# Reading a nanobody interface on CcmA

A phenylalanine on a short helix near the end of the chain is the landmark of this site on CcmA, a cell shape determination protein from unclassified Chloroflexota. An acidic loop leads into that helix, and a patch of strands lies alongside. All structures and binding effects here come from computation, and none has been measured.

Target sequence: MAIPQGSNVRADEIIETSIGSSVSMQGILKAEGNIRIDGLFEGKIETAGNVIVGRTGAVAADIVARNVLVAGKVKGNIQAHDRLEIIASGKVLGDIEAITLYIEEGGRHHGQTRMAGDEDADQFLLEGPR

Starting nanobody, numbered sequentially along the chain: QVQLVESGGGLVQAGDSLRLACAASGITVSNYAIGWFRQAPGKEREYIARISSRDDKTYYADSVKGRYTISRDNAKNTAYLQMNSLKPEDTANYYCAAIVVFRFRGTPTVKQYWGQGTQVTVSS

Here is the predicted structure of the unmutated complex.
């Protein structure tokens, strides 16, 4: 299992779900762990872990994840709860929101970018530990 | 794994100063709004100070305004609360929190991390 070394996704992270390059799937993928997609996926992807869209991957889906690395193609909106990386081969068509954003030279993004912030944070600060 | 660790609490006398620290690991503190809260026994938790992630603007509750100063040292990945002119009513367990709000595409999603707290006791 190869993880790109030029990203912040660590080499020792275990992939829980892998969709191979010959696979075409539709639906809702909801997980807690890391997901790698090298095939075709349509629908919605939500995980507490990381999502890697491999160089051969083509995702037509909204993605909600911790870190997202895009080496292939995404058509849909991405909310990365930490970091979004679009490497040189990656292309994203849709709106993105992240705490940090890295776009390597050659990577492409068309759509709106929102950097996550603290708008309304005062409203939500009352939910801390009891 | 994200961890916030408060330190600097203790027993002091009215009029004294203390500086609390909130050391973070697993996140970059400058990317989050950092807030300080306190809770005295038998009372509801009070939101007392915040420093914004983007422009370092600050907020203070009226109960502490003019006496407390929040700050951040990004090189140390640490937020601070300077507390001056302490009063017995400032006695509480003090917590830091790191908060960010995701608003894109509908209902806000809040990510928040909390420390375990540090006790401040101010005697007469």
């Amino acid at each position: 299992m190869a993880i790109p070394q030029g990203s912040n996704v660590r080499a020792d992270e275990i992939i829980e779900t892998s969709i191979g390059s010959s696979v075409s799937m539709q639906g809702i993928l909801k997980a807690e762990g890391n997901i790698r997609i090298d095939g075709l996926f349509e629908g919605k992807i939500e995980t507490a872990g990381n999502v890697i869209v491999g160089r051969t991957g083509a995702v037509a889906a909204d993605i909600v994840a911790r870190n997202v690395l895009v080496a292939g193609k995404v058509k849909g909106n991405i909310q990365a709860h930490d970091r979004l990386e679009i490497i040189a081969s990656g292309k994203v068509l849709g709106d993105i929101e992240a705490i940090t954003l890295y776009i390597e030279e050659g990577g492409r993004h068309h759509g709106q970018t929102r950097m996550a912030g603290d708008e309304d944070a005062d409203q939500f600060l009352l939910e801390g530990p009891r | 794994q994200v961890q916030l660790v408060e330190s600097g609490g203790g027993l002091v006398q009215a009029g004294d100063s203390l500086r609390l620290a909130c050391a973070a690991s697993g996140i970059t503190v400058s990317n989050y709004a950092i807030g300080w809260f306190r809770q005295a026994p038998g009372k509801e938790r009070e939101y007392i100070a915040r420093i914004s992630s983007r422009d370092d603007k600050t907020y203070y509750a009226d109960s502490v305004k003019g006496r407390y100063t929040i700050s951040r040292d990004n090189a140390k990945n640490t937020a601070y609360l300077q507390m001056n002119s302490l009063k017995p009513e400032d006695t509480a367990n003090y917590y830091c929190a790191a908060i960010v709000v995701f608003r894109f595409r509908g209902t806000p999603t809040v990510k928040q991390y909390w420390g375990q707290g540090t006790q401040v006791t101010v005697s007469s």

Binder CDR3 runs across the strands and loop to the landmark, target Phe124. CDR2 faces target Asp118 and Asp122, while framework residues cover target Leu125. Each step changes the binder and is compared with the incumbent, the best design so far.

## The strand edge and the acidic loop

Step 1 changes Ser52 to Thr in CDR2, plus Arg105 to Leu, Thr109 to Ser and Lys111 to Arg in CDR3. Computed binding stays about level, so the starting design remains the incumbent. Thr52 touches target Asp118 without the serine's hydrogen bond, and Leu105 gives up a salt bridge to target Asp62 while still lying against it and Asn77. Arg111 adds a hydrogen bond to target His81, and position 109 stays peripheral. Gains and losses may cancel.

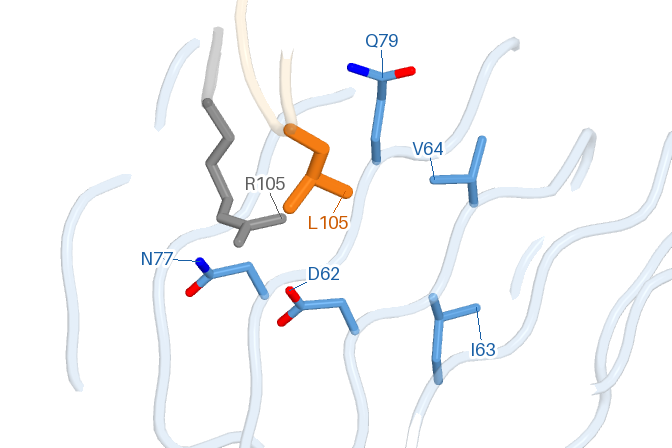
Binder Arg105 to Leu near target Asp62, Asn77 and Gln79, with the old side chain gray, the new one orange and target residues blue. In every panel, a dashed line is a polar contact in that particular model; the text follows the consensus of the predictions, so the two can differ.

Step 2 changes Val101 to Ile in CDR3. This is predicted to be advantageous, and it becomes the incumbent. The backbone hydrogen bond to target Gly117 survives, as does packing against Ala121 and Phe124, and the longer side chain now reaches Asp118. Binder Arg103 also gains a hydrogen bond to the target Glu119 backbone. The extra carbon probably fills the corner between loop and helix more fully.

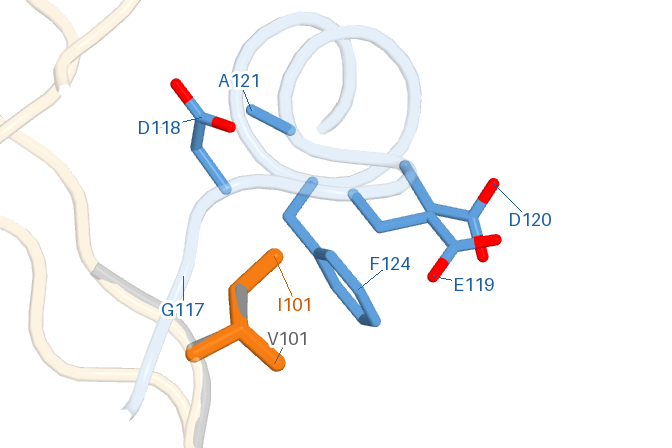
Binder Val101 to Ile beside target Gly117, Asp118, Ala121 and Phe124.

## Around target Ile99

Step 3 changes Val100 to His in CDR3. Computed binding drops sharply, and the change is discarded. The valine nestles against target Ile99, Ala116 and Gly117, whereas the histidine variant cannot be placed reliably. A bulky, polar ring plausibly fits badly on this compact, nonpolar surface.

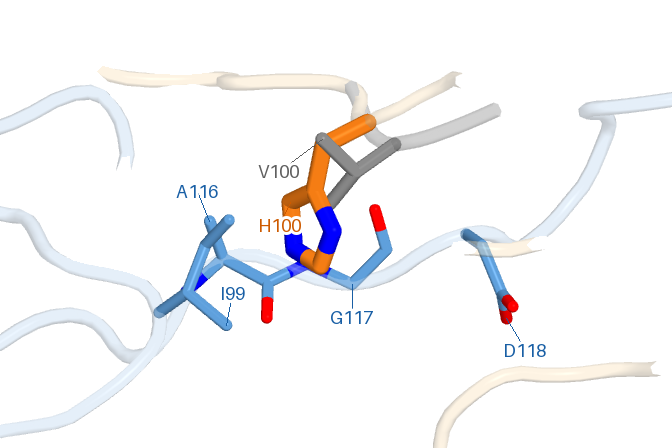
Binder Val100 to His near target Ile99, Ala116 and Gly117.

Step 4 changes Tyr32 to Leu in CDR1. The variant is expected to be a much weaker binder, so the tyrosine stays. Its ring rests on target Ile99, and with leucine no dependable complex emerges. Hydrophobicity alone seems insufficient here; the ring's shape or reach may matter.

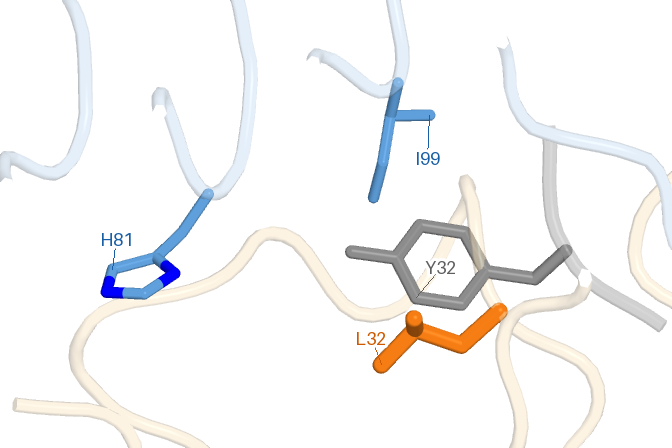
Binder Tyr32 to Leu near target His81 and Ile99.

## The Glu97 strand and its neighbours

Step 5 changes Arg54 to Gln in CDR2, with Arg103 to Asn, Phe104 to Glu and Pro108 to Val in CDR3. The set is predicted to be severely damaging and is dropped. In the incumbent, Arg103 forms a salt bridge with target Asp120, Phe104 covers target Asp95, Ile96, Glu97 and Arg114, Pro108 meets target Phe124, and Arg54 grazes target Gly117. The variant's position is uncertain. Removing positive charge and adding negative charge beside an acidic surface is a likely problem, though no single change can be blamed.

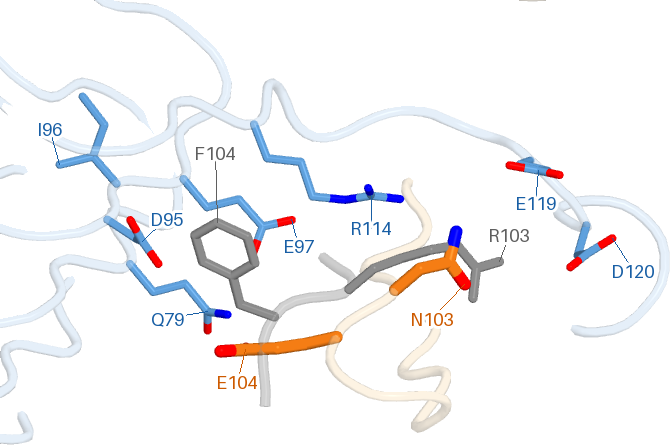
Binder Phe104 to Glu and Arg103 to Asn near target Asp95, Glu97 and Asp120, with the variant laid onto the earlier design's pose.

Step 6 changes Phe104 to Met alone. Computed binding goes up, and Met104 is carried forward. The backbone still hydrogen-bonds to target Glu97. The side chain leaves target Arg114, keeps Asp95, Ile96 and Glu97, and extends over Asn77, Ile78 and Gln79. A flexible chain can probably settle between neighbouring strands more easily than a rigid ring.

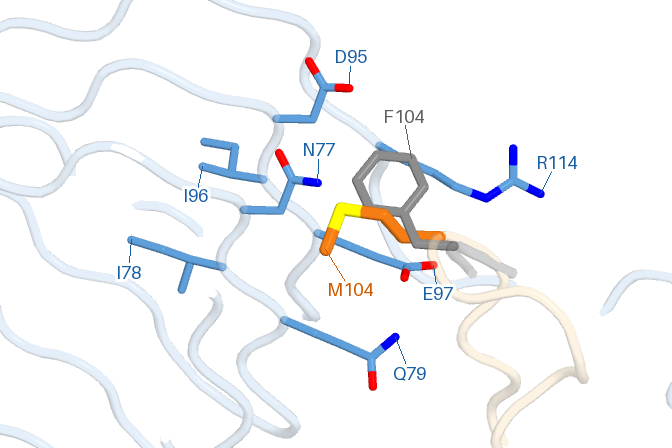
Binder Phe104 to Met among target Asn77, Ile78, Gln79, Asp95 and Glu97.

## The surface around Asp118

Step 7 changes Arg54 to Val in CDR2. This is expected to hurt badly and is not kept. The contacts explain little: the arginine has no consistent partner in the incumbent, and valine only brushes target Asp118. Elsewhere, binder Ser52 gains a hydrogen bond to that aspartate and binder Met104 loses target Asn77. Longer-range attraction between arginine and the acidic loop is one possible explanation.

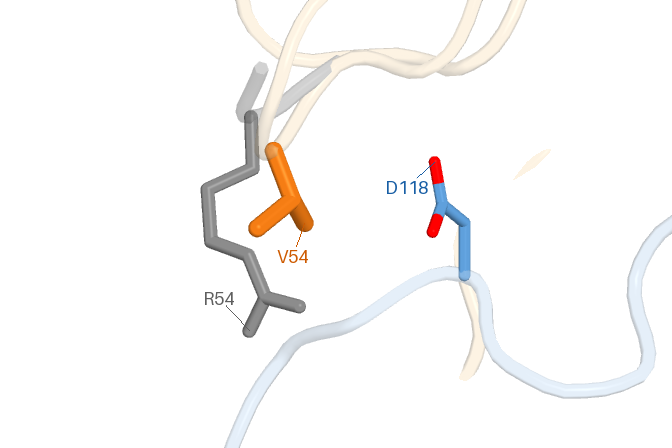
Binder Arg54 to Val near target Asp118, with the old binder laid onto the new pose.

Step 8 changes Ala33 to Arg in CDR1, Ser52 to Thr in CDR2, and Ile101 to Leu and Arg103 to Lys in CDR3. The result is expected to be a weaker binder, and the incumbent stands. Arg33 adds salt bridges to target Asp118 and Asp122, while position 52 still only skims Asp118. Leu101 keeps target Phe124 but trades Asp118 and Ala121 for Asp120. Lys103 retains the target Asp120 salt bridge but loses Arg114 and the Glu119 backbone. The new charge pairs apparently fail to offset the disturbed fit.

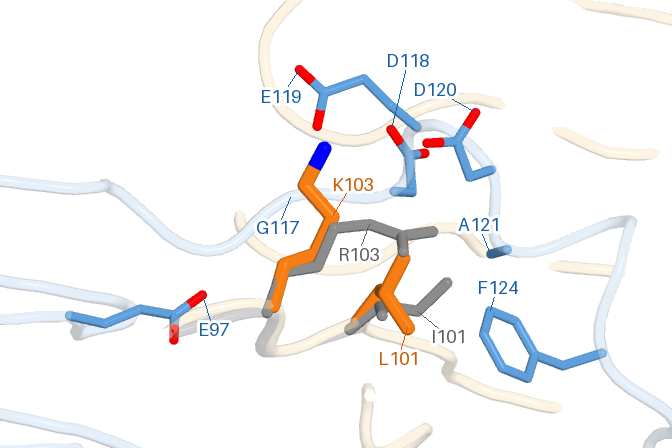
Binder Ile101 to Leu and Arg103 to Lys near target Asp118, Asp120, Ala121 and Phe124.

Step 9 changes Gly26 to Ser in CDR1, Ser52 to Lys in CDR2, and Val100 to Ile and Arg105 to Phe in CDR3. Together they are expected to help, and all enter the incumbent. Arg105 by now touches target Val64 and Gln79 without a salt bridge; Phe105 covers those plus Asp62 and Asn77. Lys52 lies against target Asp118, to which binder Ser53 gains a hydrogen bond. Ile100 keeps the valine's partners, and Ser26 just reaches target Arg66. Broader packing may explain the gain, but the credit belongs to the group.

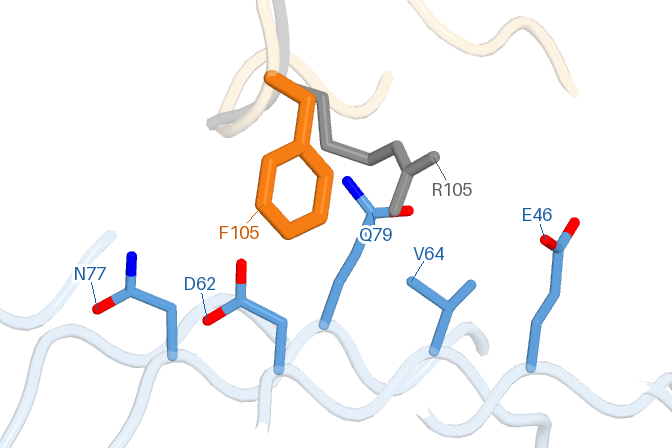
Binder Arg105 to Phe over target Asp62, Val64, Asn77 and Gln79.

## The patch between His81 and Ala116

Step 10 changes Phe102 to Pro in CDR3. Computed binding falls steeply, and the proline is discarded. The phenylalanine spans target Gln79, His81, Glu97, Ile99 and Ala116; the variant has no trustworthy placement. Proline removes that broad surface and may also distort the backbone between the residues that hydrogen-bond to target Gly117 and Glu97.

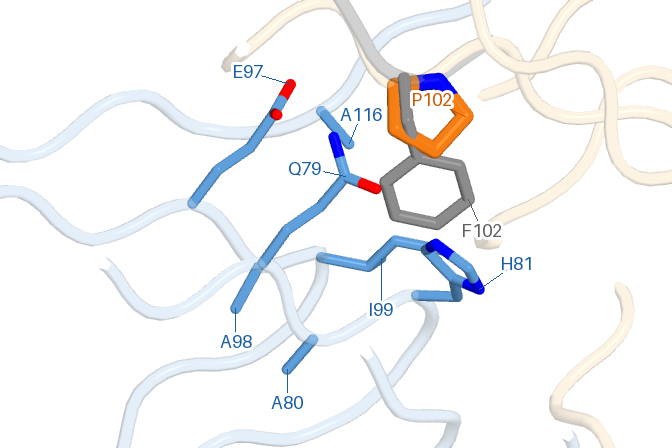
Binder Phe102 to Pro near target Gln79, His81, Glu97, Ile99 and Ala116.

Step 11 changes Phe102 to Leu. This is predicted to be damaging, though less so than proline, and Phe102 stays. Leucine holds on to target Gln79, His81 and Glu97 but no longer reaches Ile99 or Ala116. New hydrogen bonds from binder Tyr32 to target Asp82 and the His81 backbone do not appear to compensate. The patch seems to need the ring's full span.

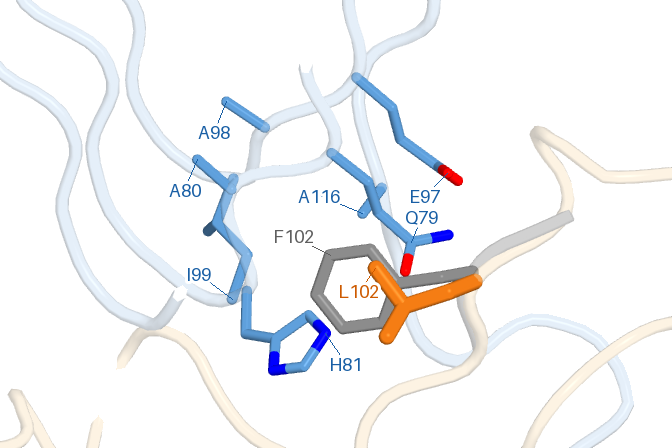
Binder Phe102 to Leu near target Gln79, His81, Glu97, Ile99 and Ala116.

## The rim and the CDR3 contact surface

Step 12 changes Ser26 to Gly, Lys52 to Ser, Ile100 to Val and Ile101 to Val, restoring starting residues in each CDR. Computed binding goes down, so the reversions are dropped. Val101 keeps target Gly117 and Phe124 but loses Asp118 and Ala121. Ser52 hydrogen-bonds to target Asp118, Val100 keeps the same partners, and Gly26 leaves target Arg66. The thinner packing at 101 agrees with step 2, although the other changes may contribute.

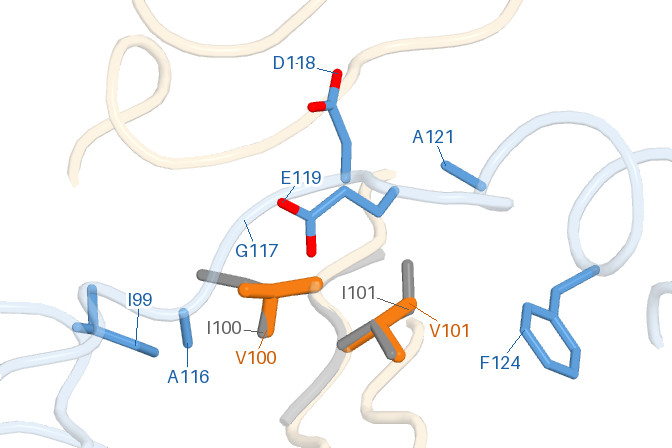
Binder Ile101 to Val and Ile100 to Val near target Ile99, Gly117, Ala121 and Phe124.

Step 13 changes Ser26 to Pro in CDR1. It is predicted to be tolerated, with no clear gain, so the incumbent keeps serine. Proline gives up the faint contact with target Arg66, suggesting that this contact contributes little.

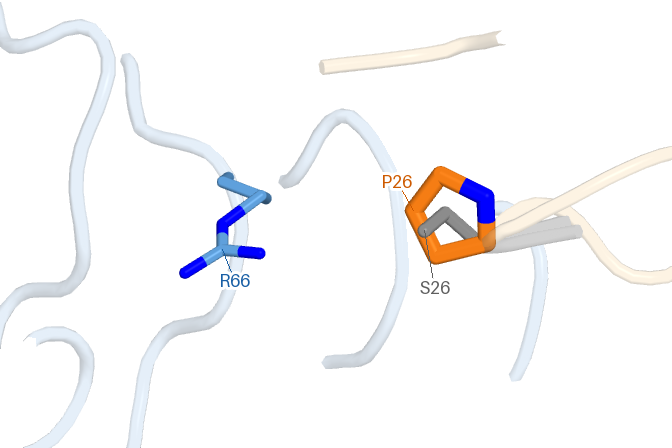
Binder Ser26 to Pro near target Arg66.

Step 14 changes Tyr32 to Asp in CDR1, with Ile101 to Leu, Phe102 to Ile and Phe105 to His in CDR3. This variant is expected to be a far weaker binder and is set aside. The original residues cover target Ile99, the loop-helix corner and the strands, and their replacements yield no reliable binding geometry. Steps 4 and 11 make the lost rings at 32 and 102 plausible causes, but neither is isolated here.

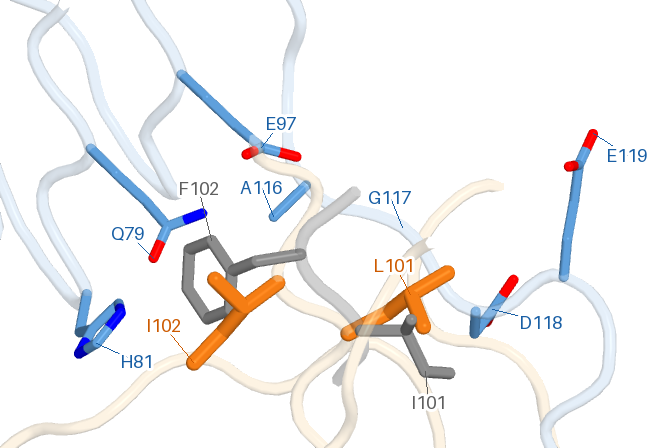
Binder Ile101 to Leu and Phe102 to Ile near target His81, Glu97 and Gly117, with the variant laid onto the earlier design's pose.

Step 15 changes Lys52 to Ala in CDR2, with Ile100 to Val, Ile101 to Val and Met104 to Phe in CDR3. The combination is expected to hurt considerably, leaving the incumbent in place. Ala52 scarcely meets target Asp118, Val101 loses it, and Val100 keeps its partners. Phe104 gains a backbone hydrogen bond to target Gln79 but leaves Asn77 and Ile78 for Arg114. Binder Arg103 now sits close to that target arginine, so repulsion may add to the lost packing.

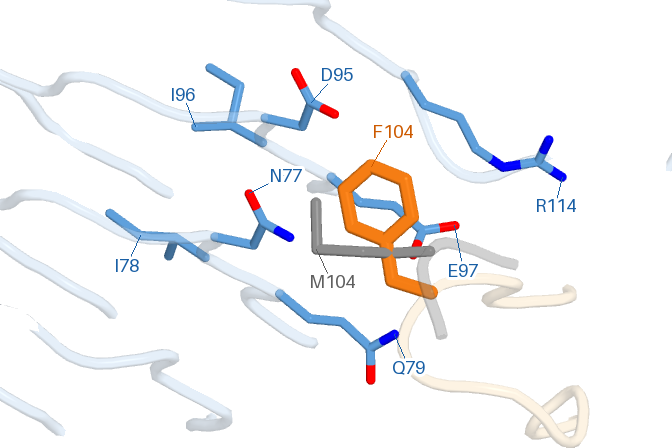
Binder Met104 to Phe near target Asn77, Ile78, Gln79, Glu97 and Arg114.

## The whole interface

The best design is the one from step 9, carrying Ser26, Lys52, Ile100, Ile101, Met104 and Phe105. It is predicted to bind far better than the start, with a confidently modelled interface.

Final sequence: QVQLVESGGGLVQAGDSLRLACAASSITVSNYAIGWFRQAPGKEREYIARIKSRDDKTYYADSVKGRYTISRDNAKNTAYLQMNSLKPEDTANYYCAAIIIFRMFGTPTVKQYWGQGTQVTVSS

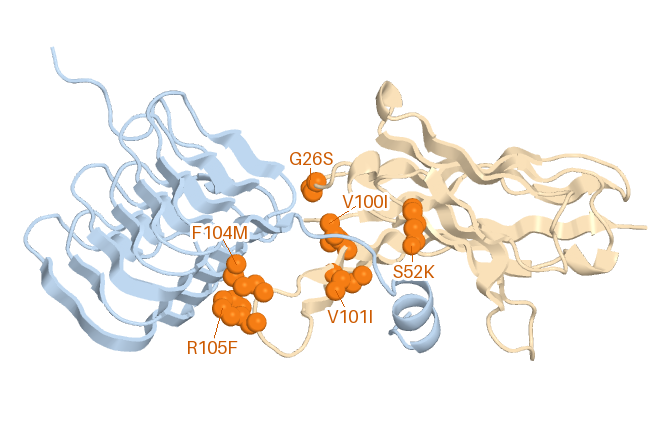
The final complex, with the target pale blue, the binder pale orange and side chains that differ from the start as orange spheres.

The predictions favor a largely hydrophobic CDR3 whose backbone hydrogen-bonds to target Gly117 and Glu97. The clearest preferences are binder Ile101 against target Ala121 and Phe124, the Phe102 ring between target His81 and Ala116, flexible Met104 across the strands, and Tyr32 on target Ile99. Binder position 100 suits a branched aliphatic residue such as valine or isoleucine. Phe105 and Lys52 have support only as part of a group.

Around this core, the predictions favor keeping binder Arg54 near the acidic loop. Binder Arg50 and Arg103 pair with target Asp122 and Asp120, and framework Phe37 and Tyr47 cover target Leu125, though none of these is tested alone. The predictions argue against histidine at binder position 100, swapping the rings at 32 or 102 for smaller side chains, and counting on extra salt bridges to make up for lost packing.